Scientist: What surface does this 80-residue minibinder cover on its target, a carrier domain-containing protein from Eubacteriales?

The target sequence is: MKEITKEEILEIVNSVQGVEVTINQCDDNLLELGLDSIKFIQIIVSLEETFECEIPDEKLLLTEMNSISKMLEVIQLAVSESNKSTFESSDI

The starting binder is: SREFAWRFLERLLRRLLRLNANDERVRQILQEVVDEAKAGDGDPEDIARSLYERLKDTERKELRELVLELYDFISEAADQ

Colleague: It covers a hydrophobic patch formed by the target's I38, F40, I41 and V45 on a helix and L60 and L61 on a loop, bordered by the acidic E48, E49, E54 and D57. The binder lays its first helix across it, with support from its fourth. The structures and binding effects are all computed, so treat them as plausible guesses rather than measurements.

Scientist: Each round edits the best design so far, which we call the reference. What about R to Y at position 11? That arginine, in the binder's first helix, touches target I41, V45 and L60 and forms salt bridges with E48, E54 and D57.

Colleague: The variant is predicted to bind far worse, with no reliable placement on the target. Tyrosine is neutral, so the acidic border probably loses a partner it needs.

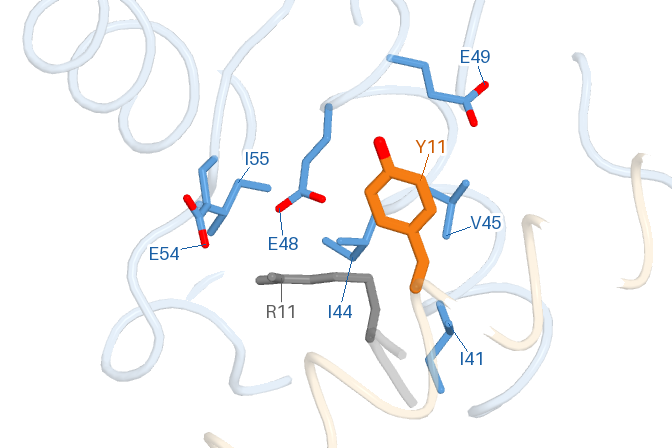
R to Y at position 11 near target I41, V45, E48 and E54, with the old side chain gray, the new one orange and target residues blue. Each close-up shows one of several predicted models, with close polar atoms joined by dashes; the description keeps to bonds found in a majority of the models.

Scientist: And F to W at position 8, where the ring on that same helix rests against target I38, I41 and Q42?

Colleague: Predicted binding is much worse, and the binder's position becomes uncertain. Tryptophan is also aromatic, but may be too bulky for this spot.

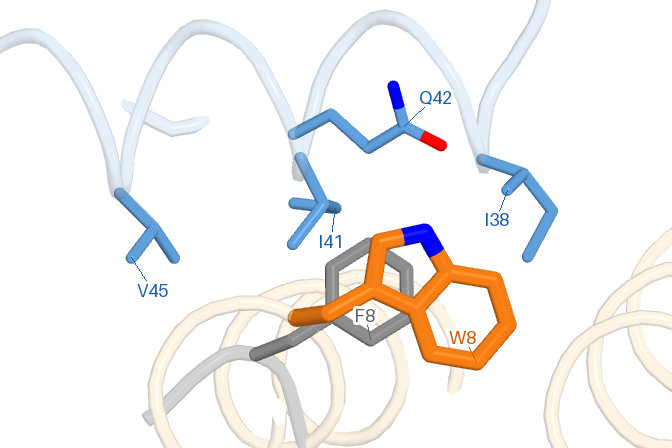
F to W at position 8, overlaid on the reference pose beside target I38, I41 and Q42.

Scientist: Early in that helix, F4 contacts target V45 and E49. What does F to Y at position 4 do?

Colleague: This design is predicted to bind better and becomes the reference. Y4 keeps V45 but leaves E49, while the binder's R18 gains target L61. A hydroxyl may suit the polar edge of the patch, though the contacts don't clearly explain the gain.

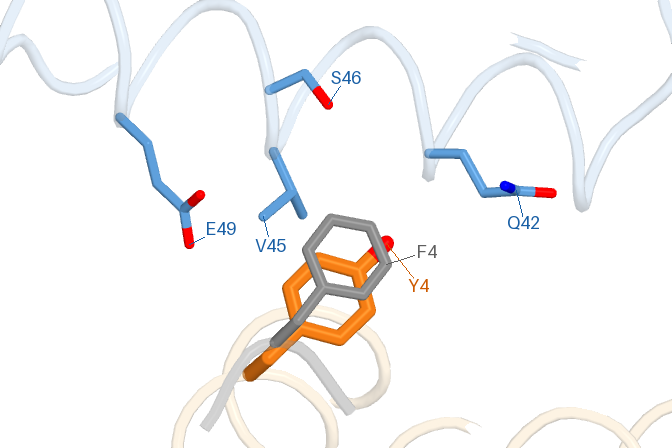
F to Y at position 4, with target Q42, V45, S46 and E49.

Scientist: The next round combines F to N at position 8, R to Y at 11, R to F at 15 and L to I at 70. In the reference, F8 meets target I38, I41 and Q42; R11 meets I41, I44 and its acidic partners; R15 lies against F40, I41 and L62; and L70, on the fourth helix, grazes I38.

Colleague: Together they give a design predicted to bind far worse, in a shifted pose. N8 only brushes Q42, Y11 touches V45 and hydrogen bonds to E49, F15 meets I41, I44 and L60, and I70 rests on I38. The binder's R18 picks up E48 and the I55 backbone, but Y4 loses V45 and R14 loses D57. Y11 is a suspect, given the first round, but the blame can't be apportioned.

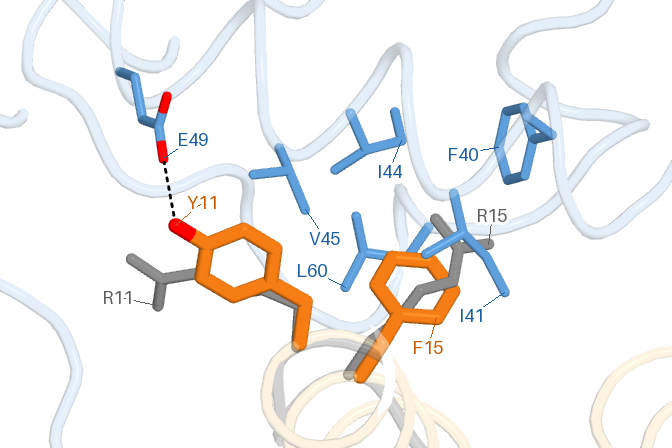
R to Y at position 11 and R to F at 15 near target I41, V45, E49 and L60, with the old binder overlaid on the new pose.

Scientist: Take F to Q at position 8, R to M at 11, L to R at 19 and F to H at 73. F8 and R11 start with those same contacts. L19, late in the first helix, touches target L61, and F73, on the fourth, covers I38 and Q42.

Colleague: That combination is also expected to bind far worse, and no dependable complex emerges. It makes hydrophobic positions polar and removes the charge at 11, and either could hurt.

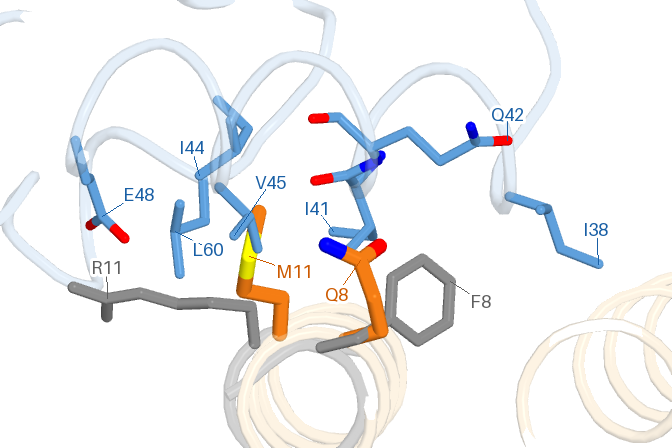
R to M at position 11 and F to Q at 8, overlaid on the reference pose near target I38, I41 and E48.

Scientist: What about just L to E at position 19, replacing the leucine against target L61?

Colleague: It is predicted to bind much worse, with no clear docking position. In this binder, a carboxylate apparently can't make up for leucine's hydrophobic contact.

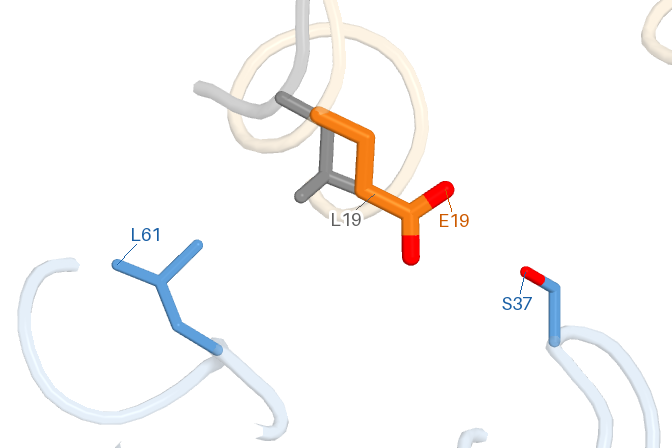
L to E at position 19, overlaid on the reference pose beside target S37 and L61.

Scientist: And L to F at position 19, at that same L61 contact?

Colleague: The prediction is for worse binding. F19 still touches L61, but the binder's R11 loses target I41 and its salt bridge to E54. The larger ring may nudge the helix, disturbing contacts two turns away.

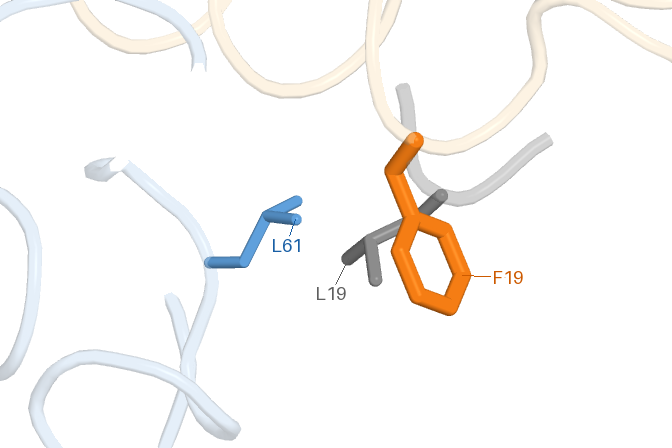
L to F at position 19, next to target L61.

Scientist: How does R to Q at position 11 fare? The arginine lies along target I41 and I44 and pairs with E48, E54 and D57.

Colleague: Modelled binding is far worse. Q11 touches I44 and V45 and hydrogen bonds to E48, while the binder's R14 and R18 lose their packing against D57 and L61, respectively. A neutral hydrogen bond seems a poor substitute for a positive charge here.

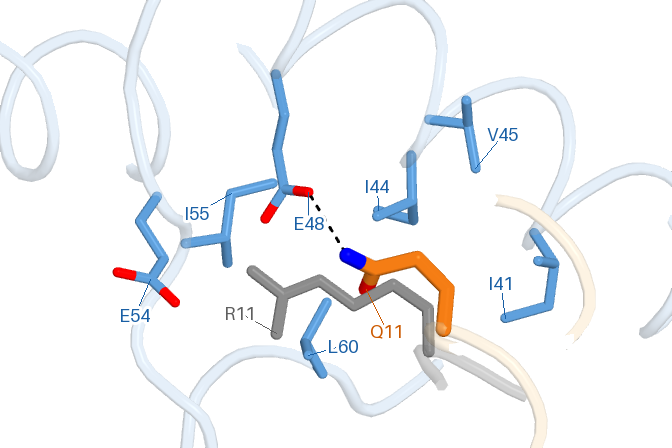
R to Q at position 11, among target I41, I44, V45, E48 and E54.

Scientist: A turn along, R14 leans on target D57 and forms a salt bridge with it. What happens with R to L at position 14?

Colleague: The variant is predicted to bind worse. L14 only skims D57 and L60, so it probably gives up a charge pair for little hydrophobic contact.

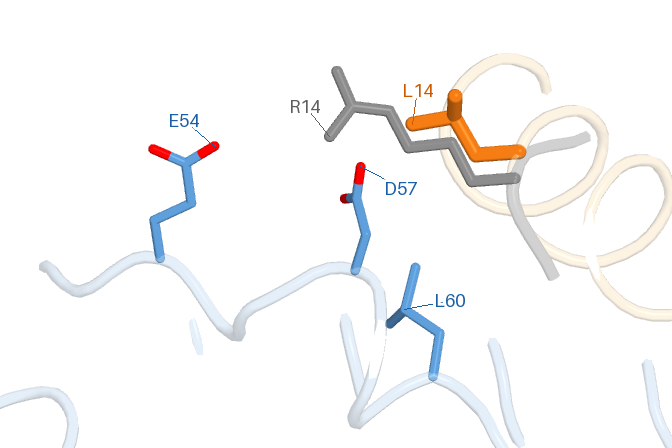
R to L at position 14, with target E54, D57 and L60.

Scientist: On the fourth helix, consider L to S at position 70 with F to L at 73. L70 grazes target I38, and F73 covers I38 and Q42.

Colleague: Far worse binding is predicted, without a trustworthy pose. Both side chains shrink, which may uncover I38 or loosen the binder's own fold, but their effects can't be separated.

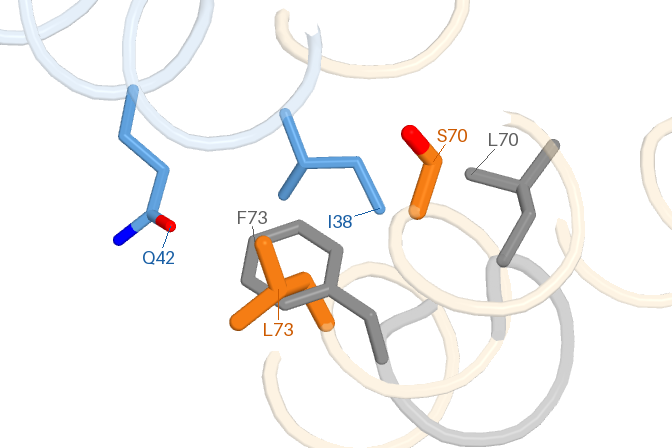
F to L at position 73 and L to S at 70, overlaid on the reference pose by target I38 and Q42.

Scientist: F to W at position 8 comes up again, now with Y4 present. F8 still sits against target I38, I41 and Q42.

Colleague: Again the design is predicted to bind far worse and can't be placed reliably. Seeing this in both backgrounds supports the idea of a size limit.

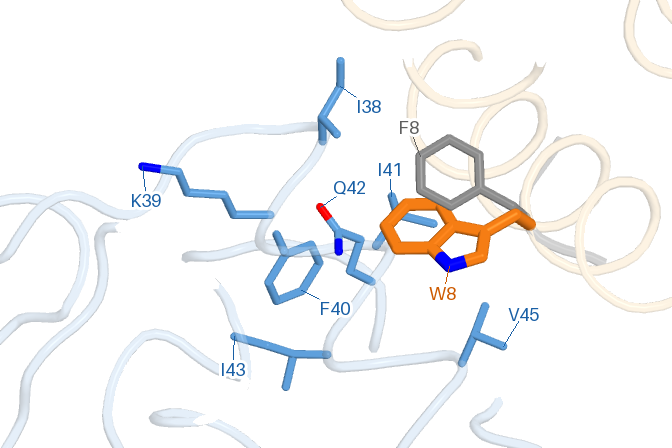
F to W at position 8, overlaid on the reference pose among target I38, I41, Q42 and V45.

Scientist: Next come L to F at position 12, R to F at 15, R to A at 18 and L to V at 66. On the first helix, L12 touches target I41; R15 touches F40, I41 and L62; and R18 touches D57, E58 and L61. On the fourth, L66 meets I38.

Colleague: This set is predicted to bind better, and all four edits enter the reference. F12 spans S37, I38 and I41, F15 covers S37, F40, I41 and L60, A18 keeps L61, and V66 just reaches S37. The binder's R11 loses I41 and E54, and L19 mostly slips off L61. Broader aromatic coverage of the patch may outweigh those losses, though no single edit can take the credit.

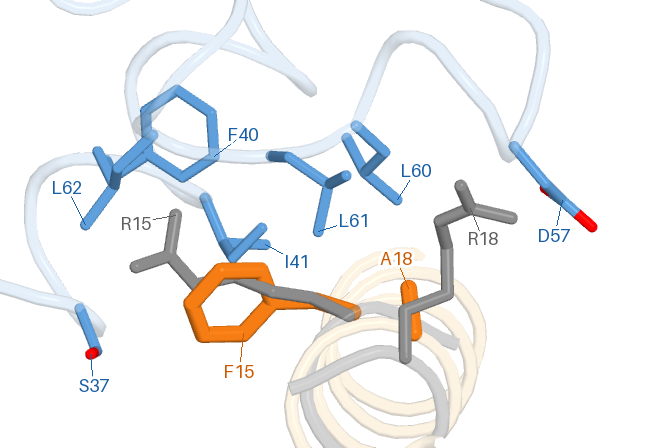
R to F at position 15 and R to A at 18, with target F40, I41, D57, L60 and L61.

Scientist: What about F to Y at position 73, the ring over target I38 and Q42?

Colleague: It is predicted to bind about the same, so the reference keeps F73. Y73 makes the same contacts, suggesting that the ring does the work and the hydroxyl adds little.

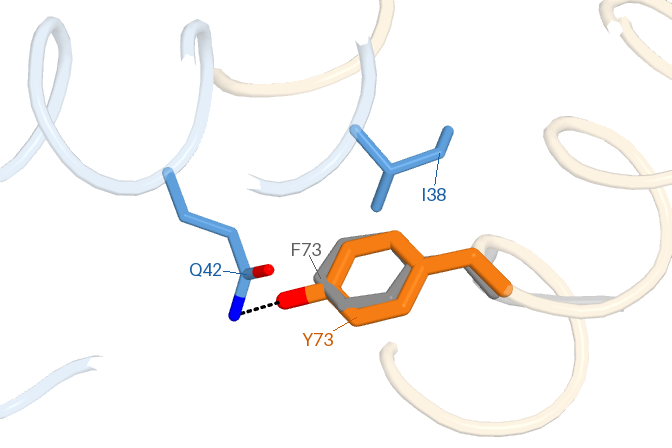
F to Y at position 73, beside target I38 and Q42.

Scientist: Suppose that edit comes with A to R at position 18, G to E at 42 and D to N at 79. A18 touches target L61. The binder's G42, in a loop, and D79, on the fourth helix, have no consistent target contact.

Colleague: Predicted binding is essentially unchanged, and the reference stands. R18 reaches E58 and L61, Y73 keeps I38 and Q42, and positions 42 and 79 stay off the interface. The binder's R14 gains a salt bridge to E54, so added contacts need not bring a net benefit.

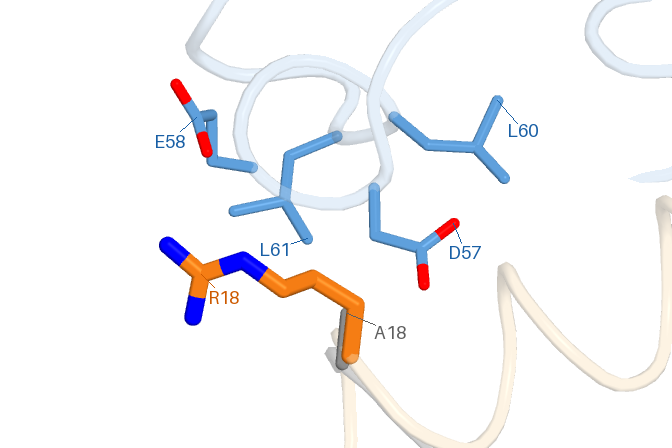
A to R at position 18, near target D57, E58, L60 and L61.

Scientist: And Y to K at position 4, where the tyrosine rests on target V45?

Colleague: That one is expected to bind worse. K4 finds no stable partner, although R14 again pairs with target E54. Losing the ring over V45 is the likely cost.

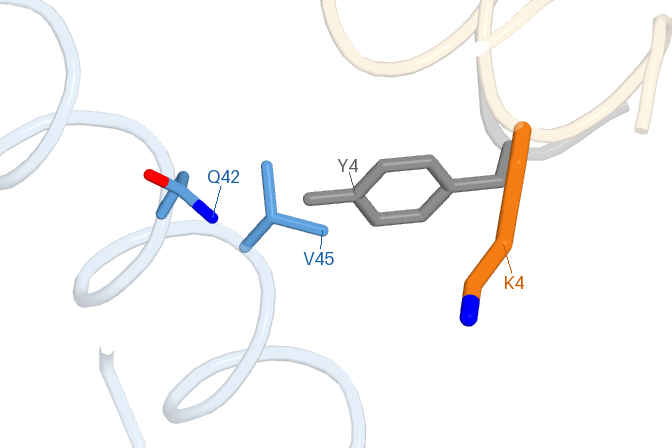
Y to K at position 4, with target Q42 and V45.

Scientist: What about R to K at position 11 with L to E at 19? R11 now touches target V45, pairs with E48 and hydrogen bonds to the I55 backbone, while L19 only brushes L61.

Colleague: The design is predicted to bind far better and becomes the reference. K11 keeps the E48 salt bridge and lies against I41, I44 and L60. E19 rests on L61 and hydrogen bonds to the L62 backbone, while the binder's R7 loses V45. Lysine plausibly supplies both charge and a well-fitting hydrocarbon stem, and glutamate can accept a backbone hydrogen bond, which leucine's side chain cannot. Since E19 alone is strongly disfavored in the earlier binder, its effect probably depends on K11, the intervening edits, or both.

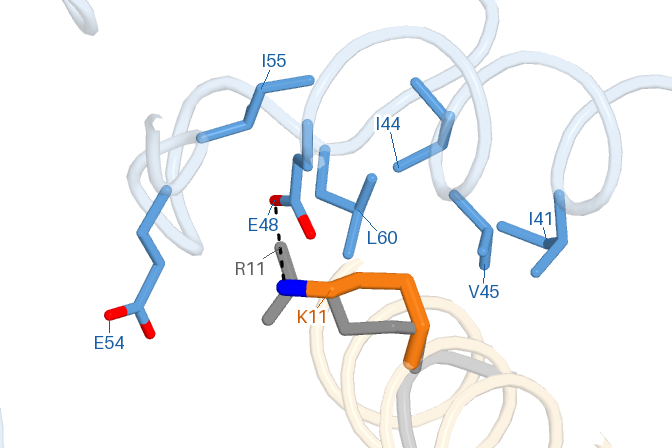
R to K at position 11, among target I41, I44, E48 and L60.

Scientist: Which design is best overall?

Colleague: That last one, which is predicted to bind far better than the start, with a well-defined interface. It carries Y4, K11, F12, F15, A18, E19 and V66.

Its sequence is: SREYAWRFLEKFLRFLLAENANDERVRQILQEVVDEAKAGDGDPEDIARSLYERLKDTERKELREVVLELYDFISEAADQ

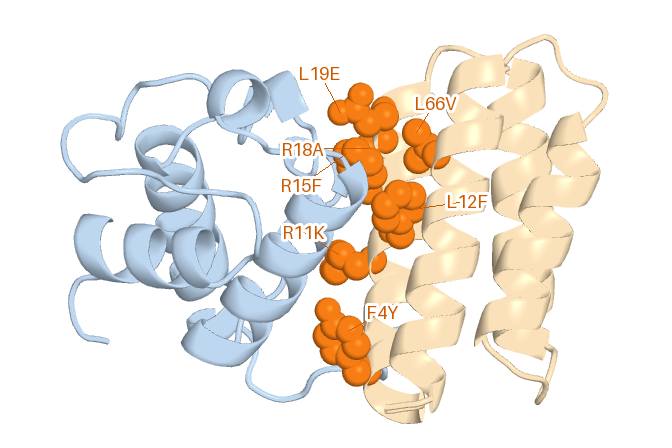
The final complex, with the target pale blue, the binder pale orange and side chains that differ from the start as orange spheres.

Scientist: So what does this target want from a binder?

Colleague: The predictions favor aromatic rings over its hydrophobic helix: the binder's Y4 on target V45, F8 and F12 around I38 and I41, F15 between F40 and L60, and F73 on I38 and Q42. They favor positive charges toward the acidic border, with K11 pairing with E48 and R14 with E54. At the target's L61 loop, A18 and E19 fit, though the support for them, as for K11, F12 and F15, comes from combined edits.

They argue against tryptophan at 8, a neutral residue at 11, leucine at 14, lysine at 4, and shrinking 70 and 73 together. Position 19 needs judging with its neighbors: leucine is preferred over phenylalanine and glutamate in the earlier binder, while glutamate belongs to the best predicted design, alongside K11, F12 and F15.